The target is a DNA-binding transcriptional activator from Ferrovum sp., or possibly one domain of it.

Target sequence: MDNHKTGLQLAVGSRLIKLSRLYRREIDHRLTVFGVSDATAVPVMLIGRLGGGTRQVALAEEMGVEGPSLVRLLDQLSHAGLIERRDDPTDRRAKTVHLTPVGMNLAHKIDLAMIEIRNDLFAGVADADMAACIRVFDLLGKNLHKPPMHGPEEEK

Starting minibinder sequence: MSLEELREKLREAVEKAEERIGSFKSPEEMMEFVASVFASLVEGKELTPQEREALEIYLRYLGQFANLLARRGGRATPEEAIEFLKALL

This is the structural model for those sequences.
């Protein structure tokens, strides 16, 4: 029995859950200076990084959210004057998302602020350790997309 | 170079554009001038990875602003465009 390996699995799983919440809360706290809600700031920055004309489907995938949740968020951003949605001229069935000038200014400032926030949060973390974390997360992500195995079905 | 020094060089490029704002035929021409001066001010400087990322962010949004303004069919003036650009600083 390998109690060391079990302990590592439990510790990684526990930290993943806890740190996801704490990290998100800390980012939201540091971005309050821009006068926007936490639910607004990161999507606006992300739209800015992806560039003008990003399709809603691609944005939903990048954010890891379902389509209806994205639509509600985009409605909120549009009412705040930060984005516009347009029919895609190359595919009339698709809508694309565009930052307004105000939205671009906000996205730009948030994007720059994230450089310093990340520098603070990852202080003292070696590059090799960050690379190892990425490999672990990628493999866990692949395992999460696999169908679960069941006893009787394993024999087919 | 620090991130604040990089921002000050962008501010300097914007100020140079503002000094000759009447000479630009379009907001795109003004934005290209700003990008050119900014690149010149950082040319040959050793940049940390953070500074490199910040420079790429500045240049990306300068390009996006120029493209947005061009799509307005010349309705925006260089003067209006430079006010949006100053808000980045």
């Amino acid at each position: 029995m390998d109690n060391h390996k079990t302990g590592l699995q439990l510790a990684v799983g526990s930290r993943l859950i806890k740190l996801s919440r704490l990290y998100r809360r800390e980012i939201d706290h540091r971005l309050t200076v821009f006068g926007v809600s936490d639910a607004t700031a990161v999507p606006v920055m992300l739209i800015g990084r992806l560039g003008g004309g990003t399709r809603q489907v691609a944005l939903a995938e990048e954010m890891g959210v379902e389509g209806p949740s994205l639509v509600r968020l985009l409605d909120q951003l549009s009412h705040a004057g930060l984005i516009e949605r347009r029919d895609d001229p190359t595919d009339r069935r698709a809508k694309t998302v565009h930052l307004t000038p105000v939205g671009m200014n906000l996205a730009h400032k948030i994007d720059l602020a994230m450089i310093e926030i990340r520098n603070d949060l990852f202080a003292g973390v070696a590059d090799a350790d960050m690379a190892a974390c990425i490999r672990v997360f990628d493999l866990l992500g692949k395992n999460l997309h696999k169908p679960p195995m069941h006893g009787p079905e394993e024999e087919k | 170079m620090s991130l604040e020094e990089l921002r000050e060089k962008l501010r300097e490029a914007v100020e140079k554009a503002e000094e000759r704002i009447g000479s630009f035929k379009s907001p795109e021409e003004m934005m290209e001038f700003v990008a050119s001066v900014f690149a010149s001010l950082v040319e040959g400087k050793e940049l940390t990875p953070q500074e490199r990322e910040a420079l790429e962010i500045y240049l990306r949004y300068l390009g996006q602003f120029a493209n947005l303004l061009a799509r307005r069919g010349g309705r925006a003036t260089p003067e209006e465009a430079i006010e949006f650009l100053k808000a980045l600083l």

All structures and outcomes below are predictions from a structural model, plausible but untested by experiment.

## Candidate 1: L68E

L68E, in the binder's third helix, gave a predicted gain. The leucine had rested against target P101 and M104, whereas the glutamate formed a salt bridge with target R86. That arginine also lay near binder R71, so an acid here probably relieved a crowding of positive charge. This design became the template for further substitutions.

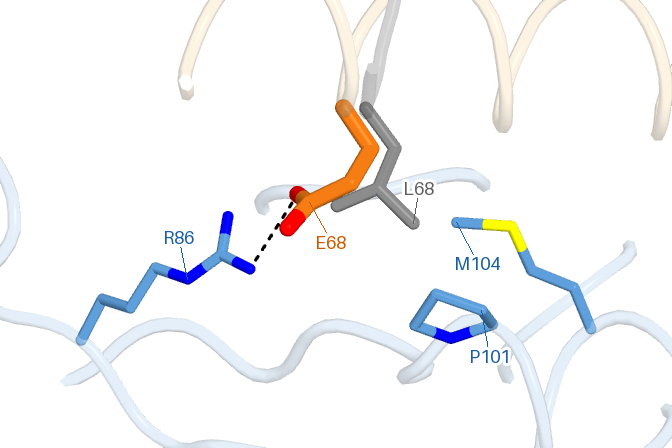
L68E with target R86, P101 and M104, showing the old side chain in gray, the new one in orange and target residues in blue. In every panel, a dashed line is a polar contact in that particular model; some don't hold up in repeat predictions, and the text doesn't count them.

## Candidate 2: I57S+Y58F

With I57S+Y58F, the modelled interface improved. Binder I57 had lain against target D111, L112 and I115; serine instead hydrogen-bonded to H108 and D111. Binder F58 only grazed H108, where tyrosine had contacted both H108 and L112. Nearby, binder Y61 let go of D111 and reached target L99. A small hydroxyl side chain plausibly suited the histidine and aspartate, although the substitutions were not tested separately. Both were carried forward.

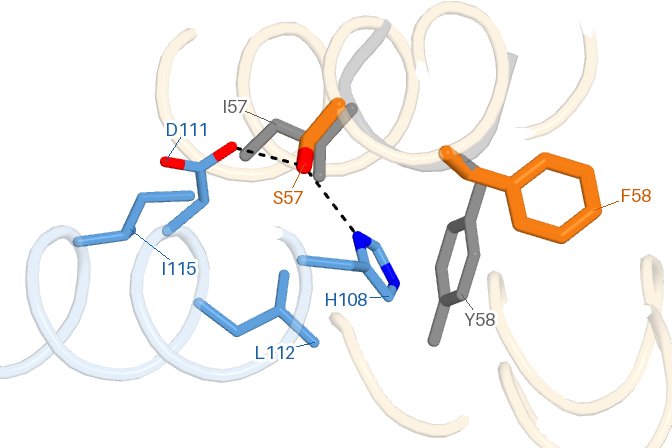
I57S+Y58F beside target H108, D111, L112 and I115.

## Candidate 3: L88A

L88A left predicted binding essentially unchanged. The leucine, in the fourth helix, had leaned on target H108. Alanine only brushed N105, H108 and K109, while binder F84 picked up contact with N105. Leucine's bulk seemed dispensable here, but the template stayed as it was.

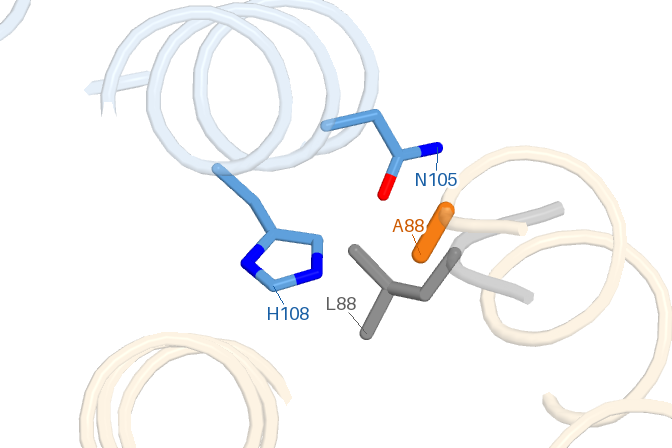
L88A near target N105 and H108.

## Candidate 4: R7Q+F84L

R7Q+F84L was predicted to bind much worse. Binder R7, in the first helix, had scarcely reached target L112, while binder F84 had covered P101 and M104. The model could not place the new binder reliably, so its contacts could not be read. Losing the aromatic ring is a plausible cause, but a role for R7 cannot be excluded. Neither substitution was kept.

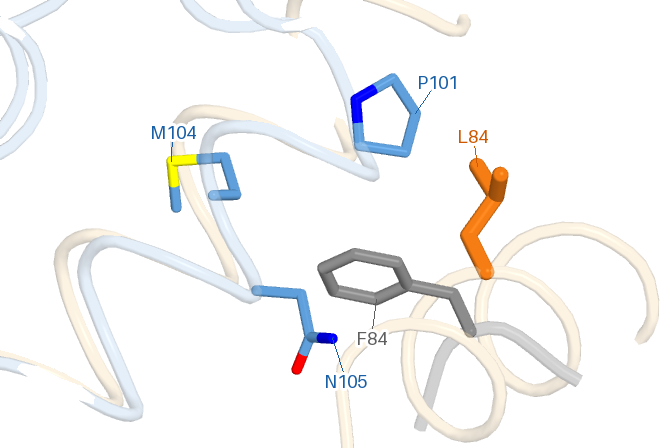
F84L with target P101, M104 and N105.

## Candidate 5: Q50M+F58Y

A predicted gain followed Q50M+F58Y. Binder Q50 had touched target I115 and hydrogen-bonded to N119; methionine gave up the bond and lay against both residues. The restored tyrosine at binder position 58 settled against target H108, while binder Y61 lost contact with L99. Better nonpolar contact around I115, firmer contact with H108, or both could account for the result. This became the template.

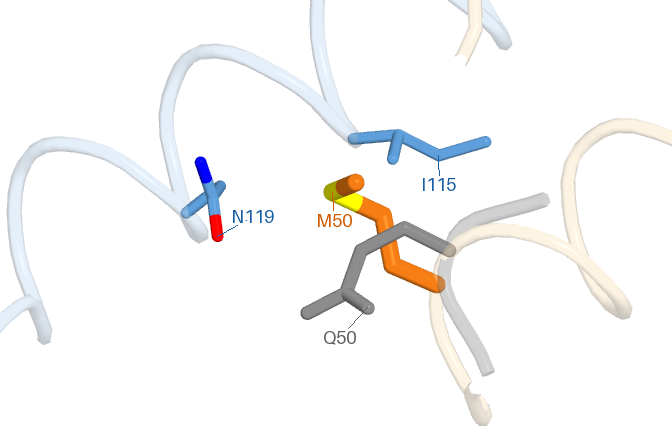
Q50M against target I115 and N119.

## Candidate 6: E53D

E53D made no appreciable difference to the modelled interface. The shorter acid, in the third helix, still touched target I115 but lost the salt bridge to R118. Elsewhere, binder M50 reached target E116, and binder A87 gained a backbone hydrogen bond to N105. Either these compensated or the salt bridge contributed little. The template retained E53.

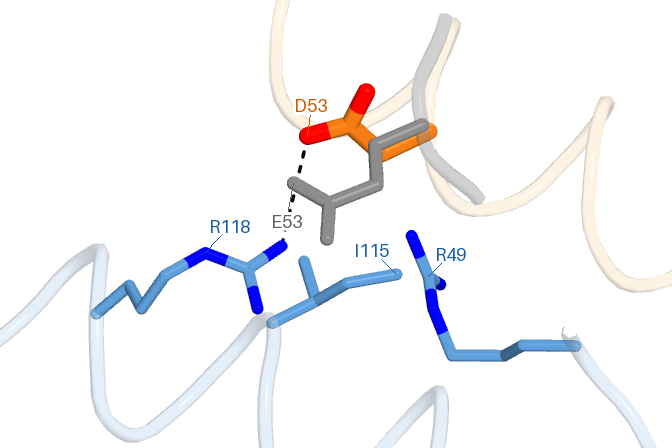
E53D with target R49, I115 and R118.

## Candidate 7: R60N+L88H

The modelled interface deteriorated sharply with R60N+L88H. Binder R60 had formed a salt bridge with target D111 and lain against R49 despite their like charges. Asparagine replaced these contacts with a hydrogen bond to the target's G48 backbone. At binder position 88, histidine contacted N105 rather than H108, and binder F84 slipped off M104. Since alanine had been tolerated at 88, the missing arginine is the likelier culprit, though histidine may have contributed. The pair was dropped.

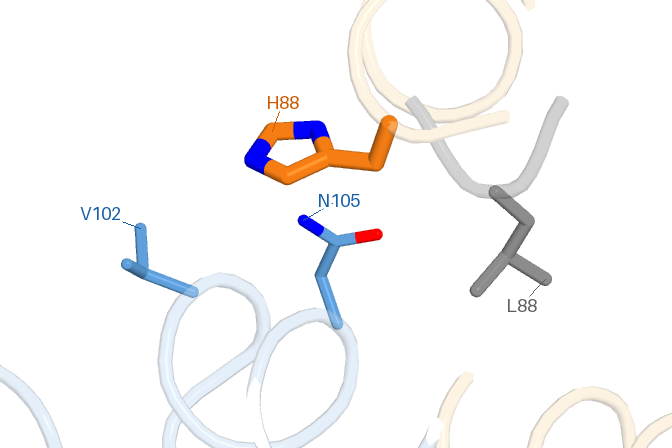
L88H near target V102 and N105, with the old binder superimposed on the new pose.

## Candidate 8: M50A+Y61R

M50A+Y61R brought a large predicted loss. Alanine at binder position 50 hardly reached target I115 and N119. Binder Y61 had spanned target G48, M104, A107 and H108; arginine lost G48, kept the others and formed a salt bridge with D111, while binder R60 moved off R49. The new charge pair evidently did not offset the changes, perhaps because a flexible arginine replaces a broad ring poorly and alanine left I115 uncovered. The template stood.

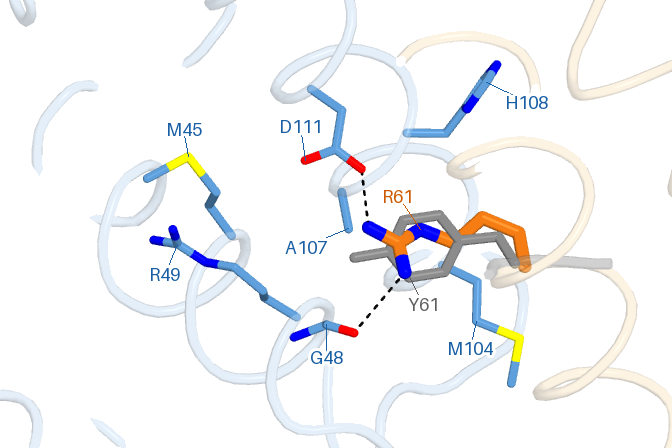
Y61R among target M45, G48, R49, M104, A107, H108 and D111.

## Candidate 9: S57T+F84D

The candidate carrying S57T+F84D was predicted to bind far worse. Threonine at binder position 57 touched target D111 and L112 but lacked serine's hydrogen bonds to H108 and D111. Aspartate at binder position 84 made no lasting target contact, and binder F65 also lost P101. Both a polar attachment and a nonpolar one were thus weakened, and either could explain the outcome. Neither substitution was retained.

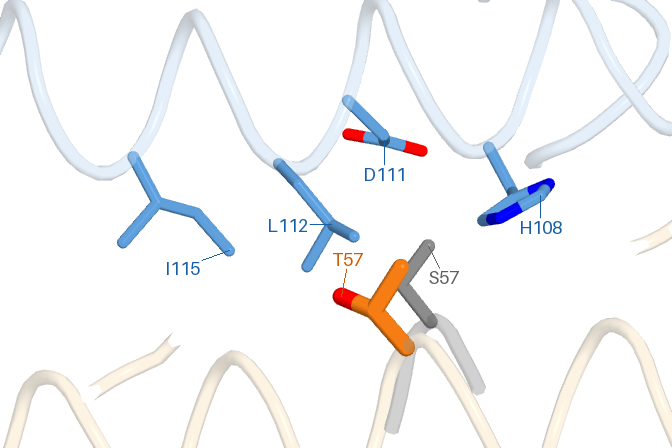
S57T beside target H108, D111, L112 and I115.

## Candidate 10: P27A+Q64M

Predicted binding held about level with P27A+Q64M. Binder position 27, in the second helix, had no stable target contact as either residue. Binder Q64 had hydrogen-bonded to the target's G48 backbone and touched G51 and M104. Methionine lost that bond but lay against G48, G51, L99 and M104, apparently an even exchange of polar for nonpolar contact. The template was unchanged.

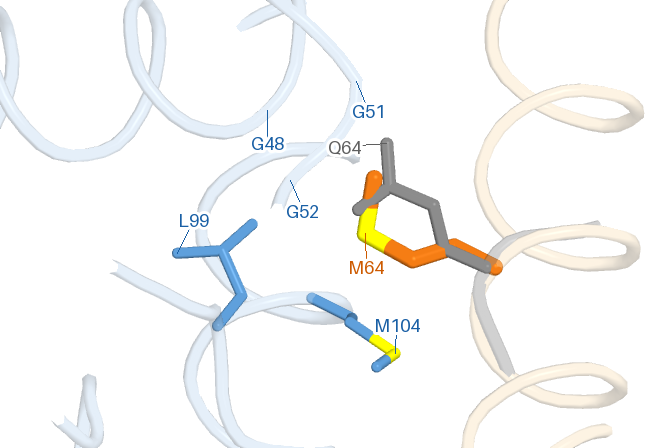
Q64M with target G48, G51, G52, L99 and M104.

## Candidate 11: E53K+F84Y

For E53K+F84Y, the predicted loss was large. Lysine at binder position 53 kept contact with target I115 but could not pair with R118. Tyrosine at binder position 84 stayed on P101 and hydrogen-bonded to its backbone, but lost M104. Because E53D had shed the salt bridge harmlessly, more probable causes are a positive charge near R118, the loss of M104 contact, or both. The pair was set aside.

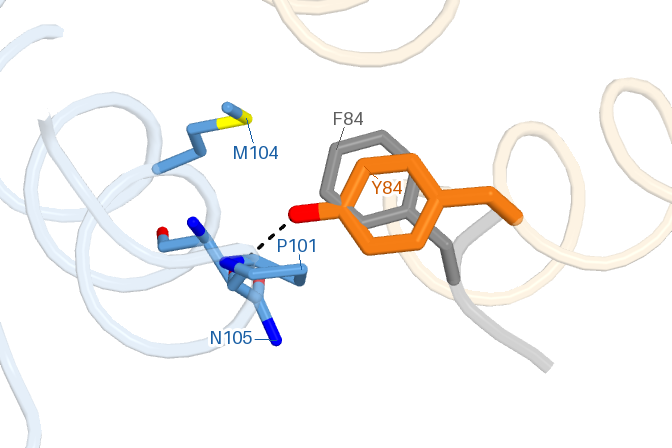
F84Y with target P101, M104 and N105.

## Candidate 12: L3F+Y58K

L3F+Y58K made the modelled interface deteriorate markedly. Binder L3, in the first helix, had only skimmed target I115 and E116, whereas phenylalanine contacted L112. Lysine at binder position 58 stayed against target H108 and added a hydrogen bond to it, and binder Y61 regained L99. These contacts do not explain the loss, though a charged chain may be a poor substitute for a ring beside H108. Neither substitution was carried forward.

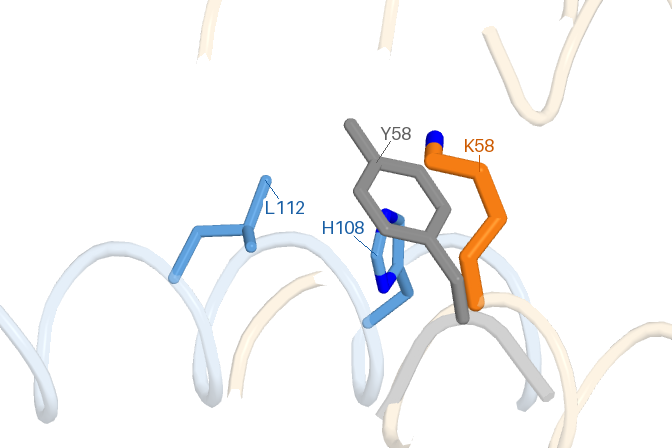
Y58K near target H108 and L112.

## Candidate 13: Y58D+F65M

A steep predicted loss came with Y58D+F65M. Aspartate at binder position 58 hydrogen-bonded to target H108 but no longer lay against it. Methionine at binder position 65 kept phenylalanine's contacts with P101 and M104, although binder F84 lost M104. As with lysine, a hydrogen bond to H108 seemed no replacement for the ring at 58, but looser contact around M104 could also have mattered. The template kept both aromatic residues.

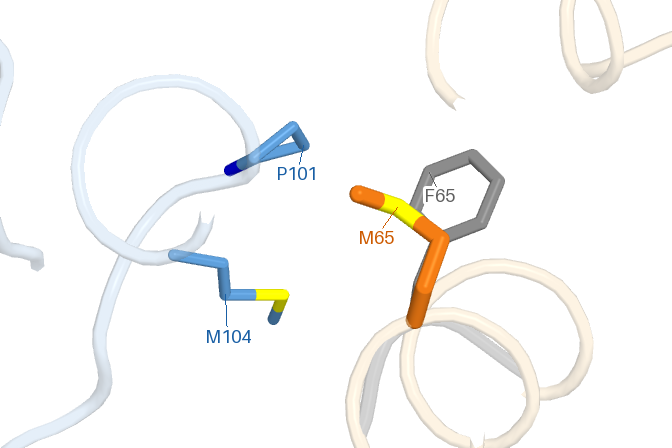
F65M against target P101 and M104.

## Candidate 14: L88M+L89N

The modelled interface neither improved nor deteriorated noticeably with L88M+L89N. Methionine at binder position 88 preserved contact with target H108 and added a backbone hydrogen bond to N105. The binder's terminal L89 had only grazed K109, and asparagine found no consistent partner. Binder Y58 also reached L112. Like L88A, this suggested some tolerance at the binder's end, and the template remained in place.

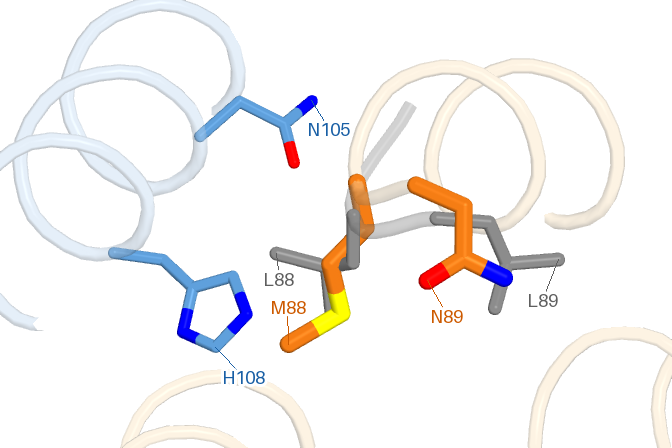
L88M+L89N near target N105 and H108.

## Candidate 15: S57T+R60M

S57T+R60M was predicted to bind substantially worse. Binder T57 again touched target D111 and L112 without serine's hydrogen bonds. Methionine at binder position 60 stayed against target R49, removing the like-charge pairing but also the salt bridge to D111. Binder Y61 regained contact and a hydrogen bond with D111, apparently too little to compensate. The loss probably reflected weaker polar contacts around that aspartate, and both substitutions were discarded.

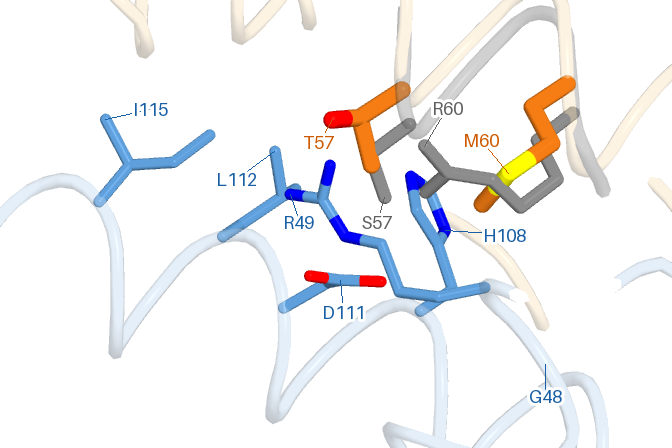
S57T+R60M with target G48, R49, H108, D111, L112 and I115.

## What the target wants

The best design was candidate 5, which differed from the start by Q50M+I57S+L68E, with Y58 restored. It had a confidently modelled interface and was predicted to bind far better than the starting design.

Final sequence: MSLEELREKLREAVEKAEERIGSFKSPEEMMEFVASVFASLVEGKELTPMEREALESYLRYLGQFANELARRGGRATPEEAIEFLKALL

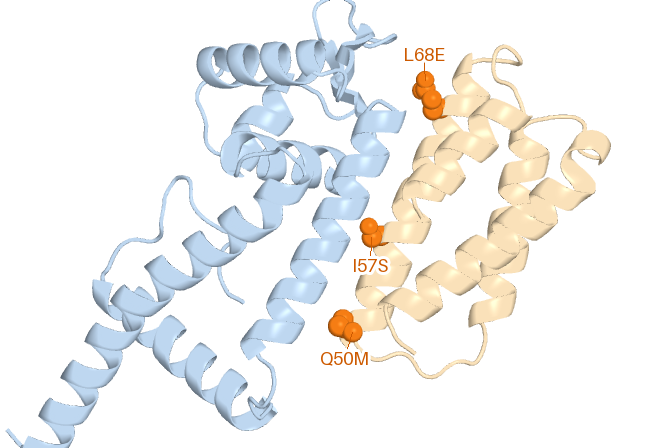
The final complex, with the target in pale blue, the binder in pale orange and side chains that differ from the start as orange spheres.

The predictions favor an interface carried by the binder's third helix, with support from the fourth. An acid at binder position 68, facing target R86, was the only gain traced to a single substitution. Around target D111, the predictions favor serine at 57, which also bonded to H108, and arginine at 60. Methionine at 50 suited target I115 and N119. Aromatic binder residues covered much of the remaining surface: Y58 on target H108, Y61 across G48, M104, A107 and H108, and F65 and F84 on P101 and M104.

There was more latitude at binder position 53 (glutamate or aspartate), 64 (glutamine or methionine) and 88 (leucine, alanine or methionine), and apparently at 27 and 89.

The predictions argue against threonine at binder position 57, removing R60, placing a charge at 58 or replacing F84, each of which accompanied a large loss more than once. Alanine at 50, lysine at 53, arginine at 61, methionine at 65 and histidine at 88 are suspect on thinner evidence. All these losses involved paired substitutions, so the blame at any one position remains an inference.